The target is a bacterial calcium-binding protein.

Target sequence: MQAVLVDVEPDDEIAAFETWSEHLKKVLSFPFNAKVAEFQETGPLRTDEQVTLEGITSVEDLYGILVKVKHERRGYDFPLCDLEATDSKSPNYGFLRNYVVWFANR

Starting antibody Fv, numbered sequentially along each chain: VH: EVQLQQSGAELVRAGSSVKMSCKASGYTSTRIYINWVKQRPGQGLEWIGYIDLQNGRAKYNEKFKGKTTLTVDKSSSTAYMQLRSLTSEDSAVYFCARLLGPVIPGGPDYWGQGTTLTVSS VL: DIQMTQTTSSLSASLGDRVTISCRASQDISDKLNWYQQKPDGTVSLLIYYADYLESGVPSRFSGSGSGTDYSLTISNLEQEDIATYFCQQSLSYPVTFGGGTKLEIK

Co-folded model of the target and the binder:
């Protein structure tokens, strides 16, 4: 939803990512379960794999918001835009989905 | 199968600029990121940065920001690296390489053949 | 920046040997470590990612191990095609950085 970016210049992507990060830190309840929703050509995390999101770690120019994920016994920093919460009834589902949709259309 | 084809060897004068290319093909990913890596004997391998082939956004190693400009031509799936104000320290082999998945930070997983740059005085 | 150190710059071994190449990070990199092979013709390829995952198509005689700051690449049953220079690379933080390389030669 565009309400998150009310005071952000449309073409200032770093400010947009940081504003999203501040918003999602307030509304997401960590930890929660998610799955990898985007195609992954390589690497240890493949499409549909289950992960636990533990918190937002940083913002990057290309990948946007990064989150710490845990898969089995290992932790990774992973793009939030490639994840979908597994509990569609959780408020986390909608908040994450809004960011993912905004990211895809930015 | 991904293929990264780099432009040919360059011999250029100190003080000038050079632009080399990396053409990507055979990819199936929705996001394609090209890394650039410098290799000099005795200095090892140095990561220069990467660029998103779709939108031209780049991330640079701070060491190289004043030296390099990364660009793309989306229509030809080609990434470019320009090096400016060349000195003998810029003589090296330069590789382009695909970024290893979206795990951040990643490393290059598939490498082009390299472009040799020789800077003459 | 995270410094990656490969103390051994050159290593000689016989065909069939087991060799181990070491890599040390200046800080804990939490298994975020890749290994690359550069053949004499200059061709570079990924062998191992995340310390111990074998890249697709890489022979099983290659393996990675280690944790924290200390990591190793092991080649069992050394073959002629394994003549190469081996580089480690950390993937914890930008800028990603490489070890100085270990050149492997056959006696």
């Amino acid at each position: 939803m565009q309400a998150v970016l009310v005071d952000v210049e449309p073409d200032d992507e770093i400010a947009a990512f940081e504003t999203w990060s501040e918003h999602l830190k307030k509304v997401l309840s960590f930890p929660f379960n998610a799955k990898v929703a985007e195609f992954q050509e390589t690497g240890p995390l493949r499409t549909d794999e289950q992960v636990t999101l533990e918190g937002i770690t940083s913002v990057e120019d290309l990948y946007g918001i990064l989150v710490k994920v845990k898969h089995e016994r290992r932790g990774y920093d992973f793009p939030l835009c490639d994840l979908e919460a597994t509990d569609s009834k959780s408020p986390n589902y909608g908040f994450l989905r809004n960011y993912v949709v905004w990211f895809a259309n930015r | 199968e991904v293929q990264l084809q780099q432009s040919g060897a360059e011999l250029v004068r100190a003080g000038s600029s050079v632009k080399m290319s990396c053409k990507a093909s055979g990819y199936t990913s929705t996001r394609i990121y090209i890394n650039w890596v410098k290799q000099r004997p005795g200095q090892g391998l140095e990561w220069i940065g990467y660029i998103d082939l779709q939108n031209g956004r780049a991330k640079y190693n701070e060491k190289f920001k004043g030296k390099t400009t990364l660009t793309v031509d989306k229509s030809s799936s080609t990434a470019y690296m320009q090096l400016r104000s060349l000195t003998s320290e810029d003589s090296a082999v330069y590789f382009c390489a695909r970024l290893l998945g979206p795990v951040i930070p990643g490393g290059p997983d598939y490498w082009g053949q390299g472009t040799t740059l020789t800077v003459s005085s | 920046d995270i410094q990656m150190t490969q103390t051994t710059s050159s290593l000689s071994a016989s065909l069939g040997d087991r060799v181990t190449i070491s890599c040390r990070a200046s800080q804990d990199i939490s298994d975020k470590l890749n290994w690359y092979q550069q053949k004499p013709d200059g061709t570079v390829s990924l062998l191992i990612y995340y310390a111990d995952y074998l890249e697709s198509g890489v022979p099983s005689r290659f393996s990675g191990s280690g944790s924290g700051t200390d990591y190793s690449l092991t080649i069992s049953n050394l073959e002629q095609e394994d003549i190469a220079t081996y580089f480690c690379q950390q993937s914890l933080s930008y800028p990603v950085t490489f070890g100085g390389g270990t050149k492997l030669e056959i006696k």

All structures and outcomes here are computed predictions, untested by experiment.

Mutant 1 changes heavy-chain Asn55 to Arg and Leu100 to Met, and the predicted result is a gain in affinity. Asn55 only grazes target Arg106, whereas Arg55 forms a salt bridge with target Glu13, which may offset the nearby like charge of Arg106. Met100 exchanges marginal contacts for packing against target Glu41 and a backbone hydrogen bond to target Thr42. Either mutation could be responsible, and this mutant becomes the incumbent.

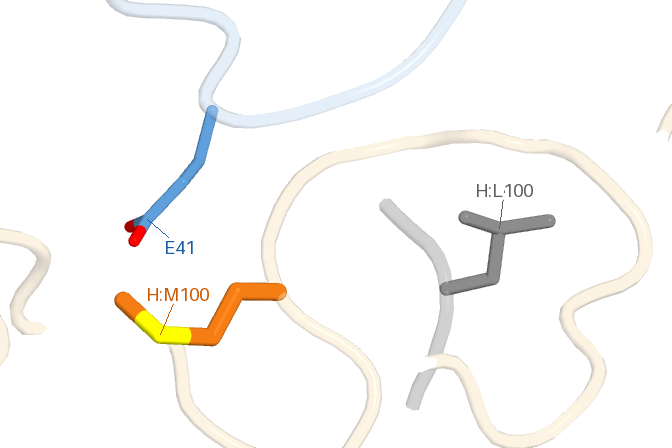
Heavy-chain Leu100 to Met is shown by target Glu41, with the old side chain gray, the new one orange and the target blue. Only one of the repeated predictions is pictured each time, with dashes for its possible hydrogen bonds; some don't hold up in repeat predictions, and the text doesn't count them.

If heavy-chain Gly101 to Ala, Ile104 to Pro and Pro105 to Thr are applied (mutant 2), binding is predicted to go down. The backbone hydrogen bond from position 101 moves from target Tyr63 to Thr42. Pro104 meets target Tyr63 and Leu66 as isoleucine does, and position 105 remains unengaged. These contacts do not explain the loss, and the incumbent stays.

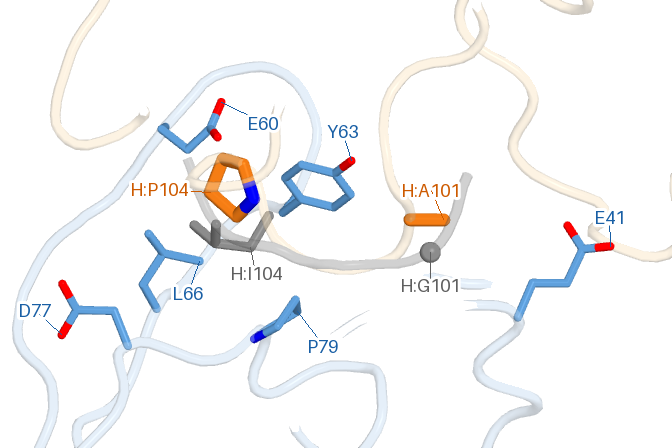
Heavy-chain Ile104 to Pro and Gly101 to Ala are shown with target Tyr63, Leu66 and Asp77.

With heavy-chain Asp52 to Asn, Gly101 to Ala and Val103 to Phe (mutant 3), modelled binding is enhanced. Asp52 has no stable partner, but Asn52 hydrogen-bonds to target Asp61 and rests against Leu62, plausibly because a neutral amide suits this acidic loop. Ala101 packs against target Tyr63 in place of a hydrogen bond, while position 103 makes only glancing contact before and after. All three mutations are carried forward.

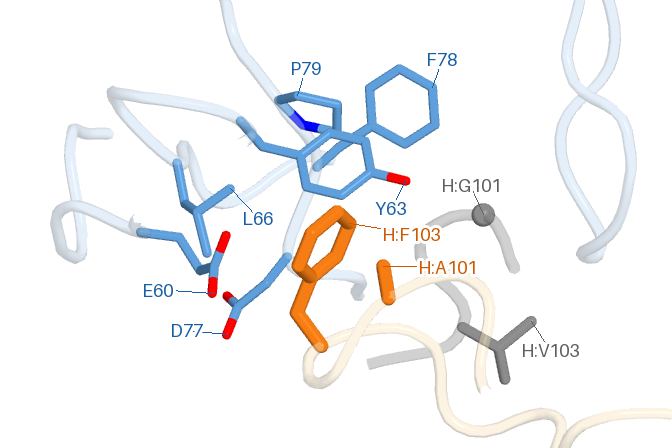
Heavy-chain Val103 to Phe and Gly101 to Ala are shown with target Tyr63, Asp77 and Phe78.

Mutant 4 combines heavy-chain Arg31 to Tyr and Arg57 to Ile with light-chain Tyr50 to Leu, for a large predicted loss in affinity. In the incumbent, Arg31 and Arg57 pair with target Asp82 and Asp61, respectively, and Tyr50 lies against target Arg74 and Tyr76. The mutant cannot be placed reliably on the target, so the cost of removing these charges and the ring is only inferred. It is discarded.

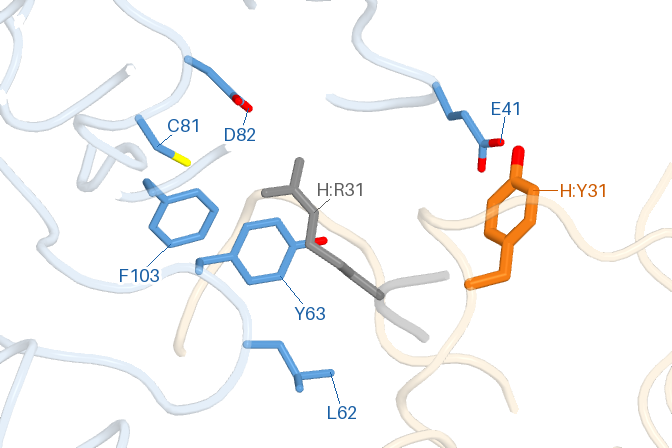
Heavy-chain Arg31 to Tyr is shown with target Leu62, Tyr63 and Asp82.

If heavy-chain Ile32 to Leu, Asn52 to Asp, Ala101 to Pro and Phe103 to Val are applied (mutant 5), predicted binding falls sharply. Asp52 gives up the hydrogen bond to target Asp61, perhaps through repulsion between carboxylates. Positions 32 and 101 keep similar contacts, and Val103 reaches target Pro44. No single cause is isolated, and the incumbent stands.

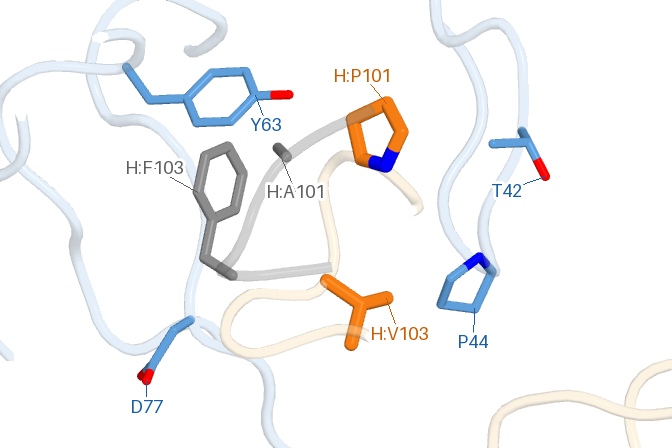
Heavy-chain Phe103 to Val and Ala101 to Pro are shown with target Pro44, Tyr63 and Asp77.

With heavy-chain Ile104 to Pro and light-chain Ser30 to Asp and Tyr53 to His (mutant 6), binding is expected to improve. Ile104 has no stable contact in the incumbent, whereas Pro104 sits against target Asp77 and forms a main-chain hydrogen bond with it. Heavy-chain Pro105 also reaches target Pro44 and Tyr76, suggesting a better-seated CDR-H3 loop. His53 preserves contact with target Pro44, and Asp30 merely brushes target Gly75. This becomes the incumbent.

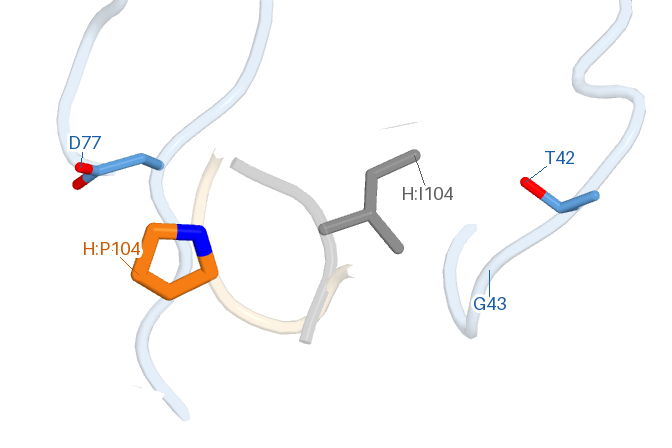
Heavy-chain Ile104 to Pro is shown with target Thr42, Gly43 and Asp77.

Mutant 7 carries heavy-chain Ile32 to His and Pro105 to Thr with light-chain Glu55 to Tyr and Val96 to Ala, and the prediction is a gain in affinity. Thr105 trades proline's packing for a hydrogen bond to the target Asp77 backbone, while the other three positions make little or no contact. The antibody shifts, linking heavy-chain Gln54 to target Arg106 and heavy-chain Arg57 to target Glu13. All four mutations are kept. The incumbent now contains every mutation of mutant 2, which suggests that their value depends on context.

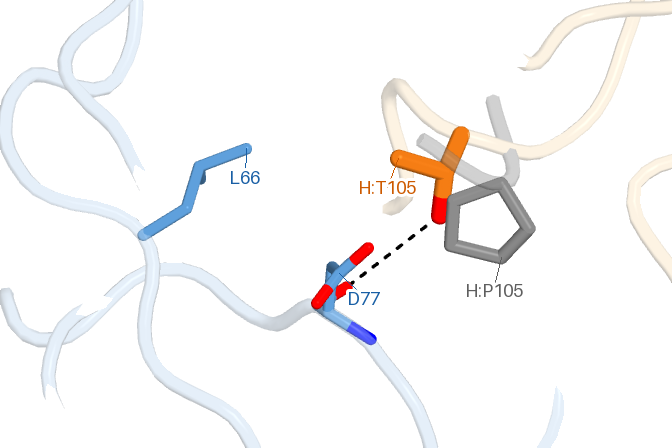
Heavy-chain Pro105 to Thr is shown with target Leu66 and Asp77.

If heavy-chain Asn52 to Tyr, Arg55 to Lys and Phe103 to Lys join light-chain Tyr49 to Ile (mutant 8), computed binding drops steeply. No dependable complex emerges. In the incumbent, Asn52 and Arg55 engage target Asp61 and Glu13, and both Phe103 and Tyr49 cover target Gly43. Losing those rings or crowding position 52 could account for the result. The mutant is set aside.

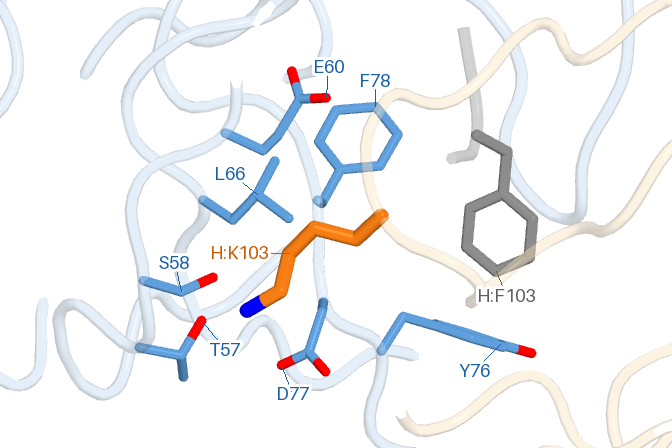
Heavy-chain Phe103 to Lys is shown with target Glu60, Tyr76 and Asp77.

With heavy-chain Arg31 to Val and Arg55 to Lys (mutant 9), predicted binding is greatly reduced. Short, uncharged Val31 loses both the salt bridge to target Asp82 and the packing against Tyr63. Lys55 still pairs with target Glu13, though without arginine's packing. Position 31 is therefore the likelier cause, but it is not tested alone. Neither mutation is kept.

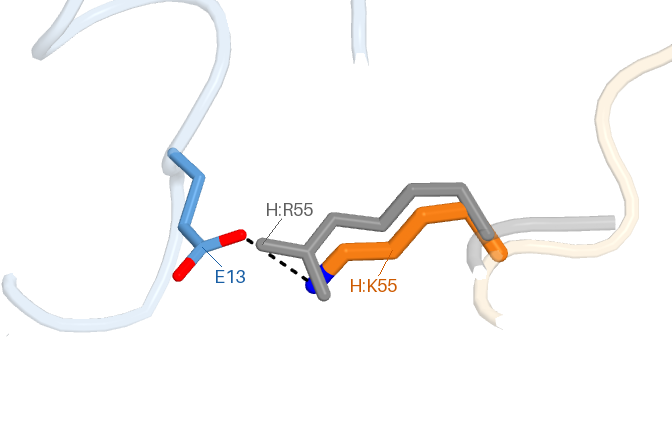
Heavy-chain Arg55 to Lys is shown with target Glu13.

Mutant 10 changes heavy-chain Arg55 to Gln, Arg98 to Lys and Ala101 to Arg, with a large computed loss in affinity. Gln55 reduces the salt bridge with target Glu13 to a hydrogen bond, and Lys98 loses the bridge to target Glu41, so positive charge alone seems insufficient there. Arg101 gains target Asp82 and Tyr63 as partners, apparently without compensating. The incumbent remains.

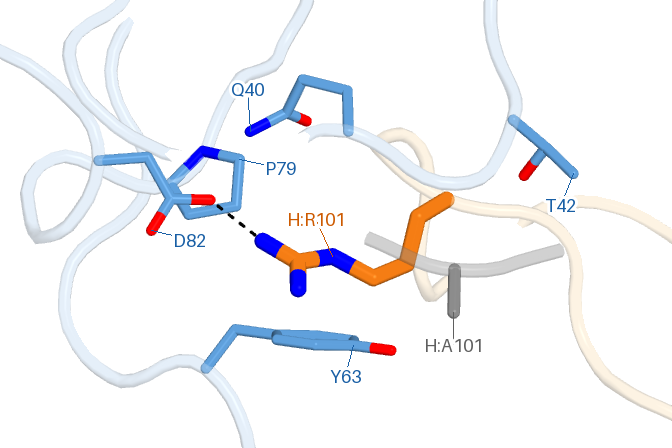
Heavy-chain Ala101 to Arg is shown with target Thr42, Tyr63 and Asp82.

If heavy-chain Phe103 to Tyr and Asp109 to Leu accompany light-chain Tyr55 to Phe (mutant 11), binding is predicted to go down markedly. The ring at 103 leaves target Gly43, Pro44 and Tyr76 for Asp77. Leu109 remains peripheral, and Phe55 settles against target Thr42. The antibody shifts and heavy-chain Tyr33 loses target Glu60 and Tyr63, a plausible source of the penalty. The mutant is dropped.

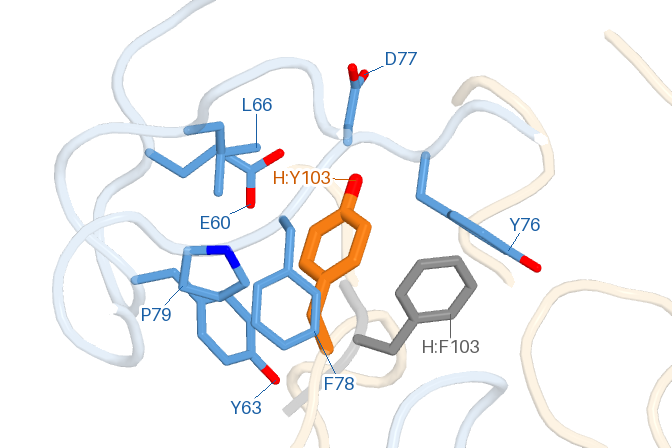
Heavy-chain Phe103 to Tyr is shown with target Tyr63, Tyr76 and Asp77.

With heavy-chain Ala101 to Tyr and Asp109 to Asn, plus light-chain Tyr50 to Phe and His53 to Gln (mutant 12), modelled binding is much weaker. Bulky Tyr101 lacks alanine's backbone hydrogen bonds to target Thr42. Phe50 has no hydroxyl for the target Gly75 backbone, Gln53 lets go of target Tyr76, and position 109 stays marginal. These losses probably add up, and nothing is carried forward.

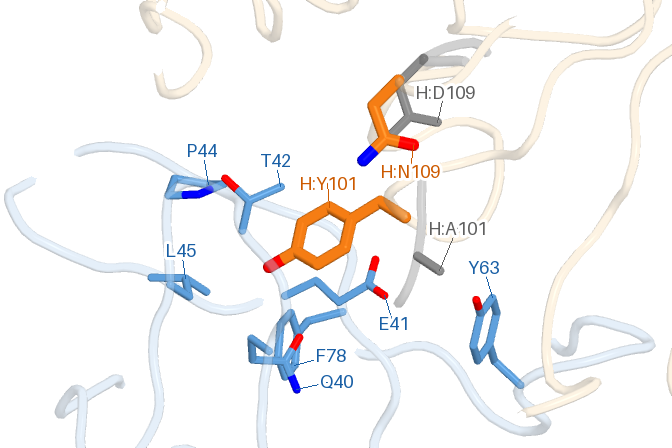
Heavy-chain Ala101 to Tyr and Asp109 to Asn are shown with target Gln40, Thr42 and Tyr63.

Mutant 13 pairs heavy-chain Arg57 to Ala with light-chain His53 to Leu, and a large loss in affinity is expected. Alanine removes the salt bridges to target Glu13 and Asp61. Leu53 retains target Pro44 but forfeits both packing and hydrogen bonding with Tyr76. Both sites appear to benefit from polar groups, and the incumbent is retained.

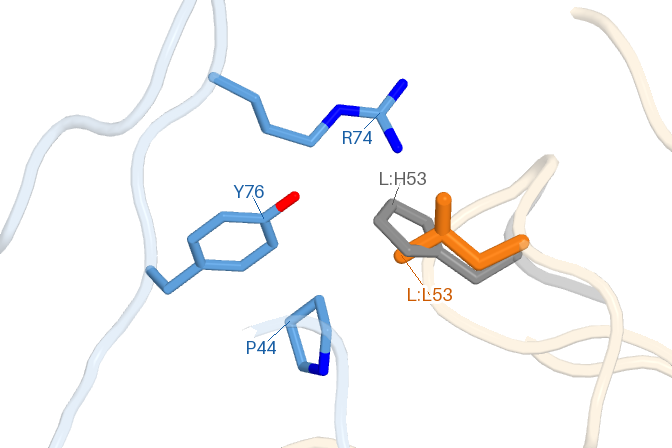
Light-chain His53 to Leu is shown with target Pro44, Arg74 and Tyr76.

If heavy-chain Pro102 to Phe and Phe103 to Lys are applied with light-chain Tyr50 to Asp (mutant 14), predicted binding declines severely. Phe102 spreads over target Tyr63, Leu66, Phe78 and Pro79, and Lys103 pairs with target Asp77. However, position 103 abandons target Pro44 and Tyr76, and Asp50 disengages from target Arg74, Gly75 and Tyr76. The lost aromatic contacts may outweigh the new ones, and the mutant is rejected.

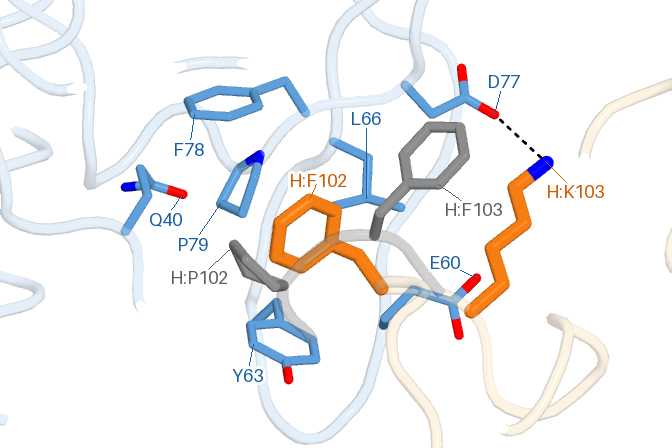
Heavy-chain Pro102 to Phe and Phe103 to Lys are shown with target Tyr63, Leu66 and Asp77.

With heavy-chain Tyr33 to Leu, Gln54 to Leu and Arg55 to Leu (mutant 15), computed binding is strongly reduced. Some packing against target Asp61 and Leu62 survives. Leucine, however, cannot reproduce the hydrogen bonds from Tyr33 to target residues 60–62 or from Gln54 to target Arg106, nor the Arg55 salt bridge to target Glu13. Nonpolar contact alone seems inadequate here, and the incumbent is unchanged.

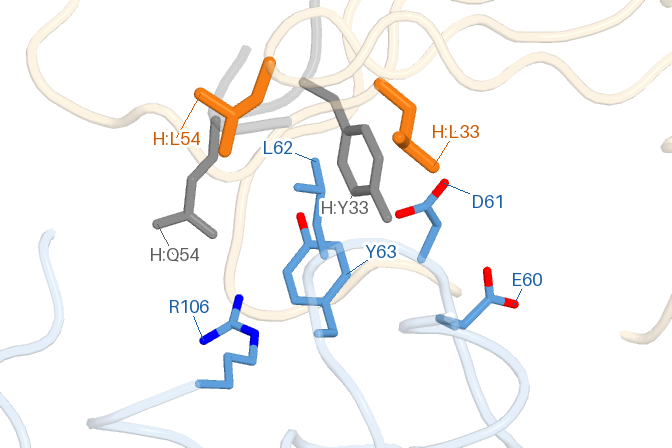
Heavy-chain Tyr33 to Leu and Gln54 to Leu are shown with target Glu60, Asp61, Leu62 and Arg106.

The best design overall is mutant 7, which inherits the mutations of mutants 1, 3 and 6. Its interface is modelled with confidence, and it is predicted to bind far better than the starting antibody.

Final sequence: VH: EVQLQQSGAELVRAGSSVKMSCKASGYTSTRHYINWVKQRPGQGLEWIGYINLQRGRAKYNEKFKGKTTLTVDKSSSTAYMQLRSLTSEDSAVYFCARLMAPFPTGGPDYWGQGTTLTVSS VL: DIQMTQTTSSLSASLGDRVTISCRASQDIDDKLNWYQQKPDGTVSLLIYYADHLYSGVPSRFSGSGSGTDYSLTISNLEQEDIATYFCQQSLSYPATFGGGTKLEIK

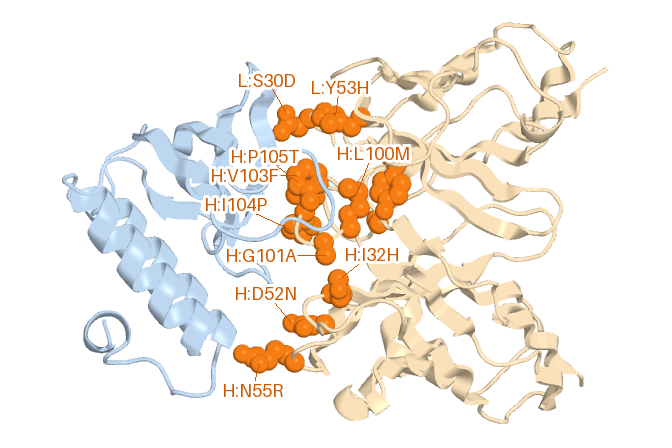
The final complex is shown with the target pale blue, the antibody pale orange and the side chains that differ from the start as orange spheres.

The predictions favor a binder that meets this target's carboxylates with heavy-chain arginines: Arg31 for target Asp82, Arg55 and Arg57 for target Glu13, Arg57 also for target Asp61, and Arg98 for target Glu41. The target loop from Glu60 to Tyr63 suits neutral side chains that both pack and hydrogen-bond, as heavy-chain Tyr33 and Asn52 do.

In heavy-chain CDR-H3, the favored combination places a small Ala101 at target Thr42, Pro102 and Pro104 around target Tyr63, and Thr105 at the target Asp77 backbone. The target surface formed by Gly43, Pro44 and Tyr76 suits the rings of heavy-chain Phe103 and light-chain Tyr49, Tyr50 and His53. Beside it, light-chain Asp31 and Asp52 pair with target Arg74, and light-chain Lys32 with target Asp77.

The predictions disfavor removing those arginines, replacing hydrogen-bonding residues with aliphatic ones, enlarging heavy-chain Ala101 or making heavy-chain Phe103 more polar. Because every mutant carries several mutations, each of these preferences is an inference.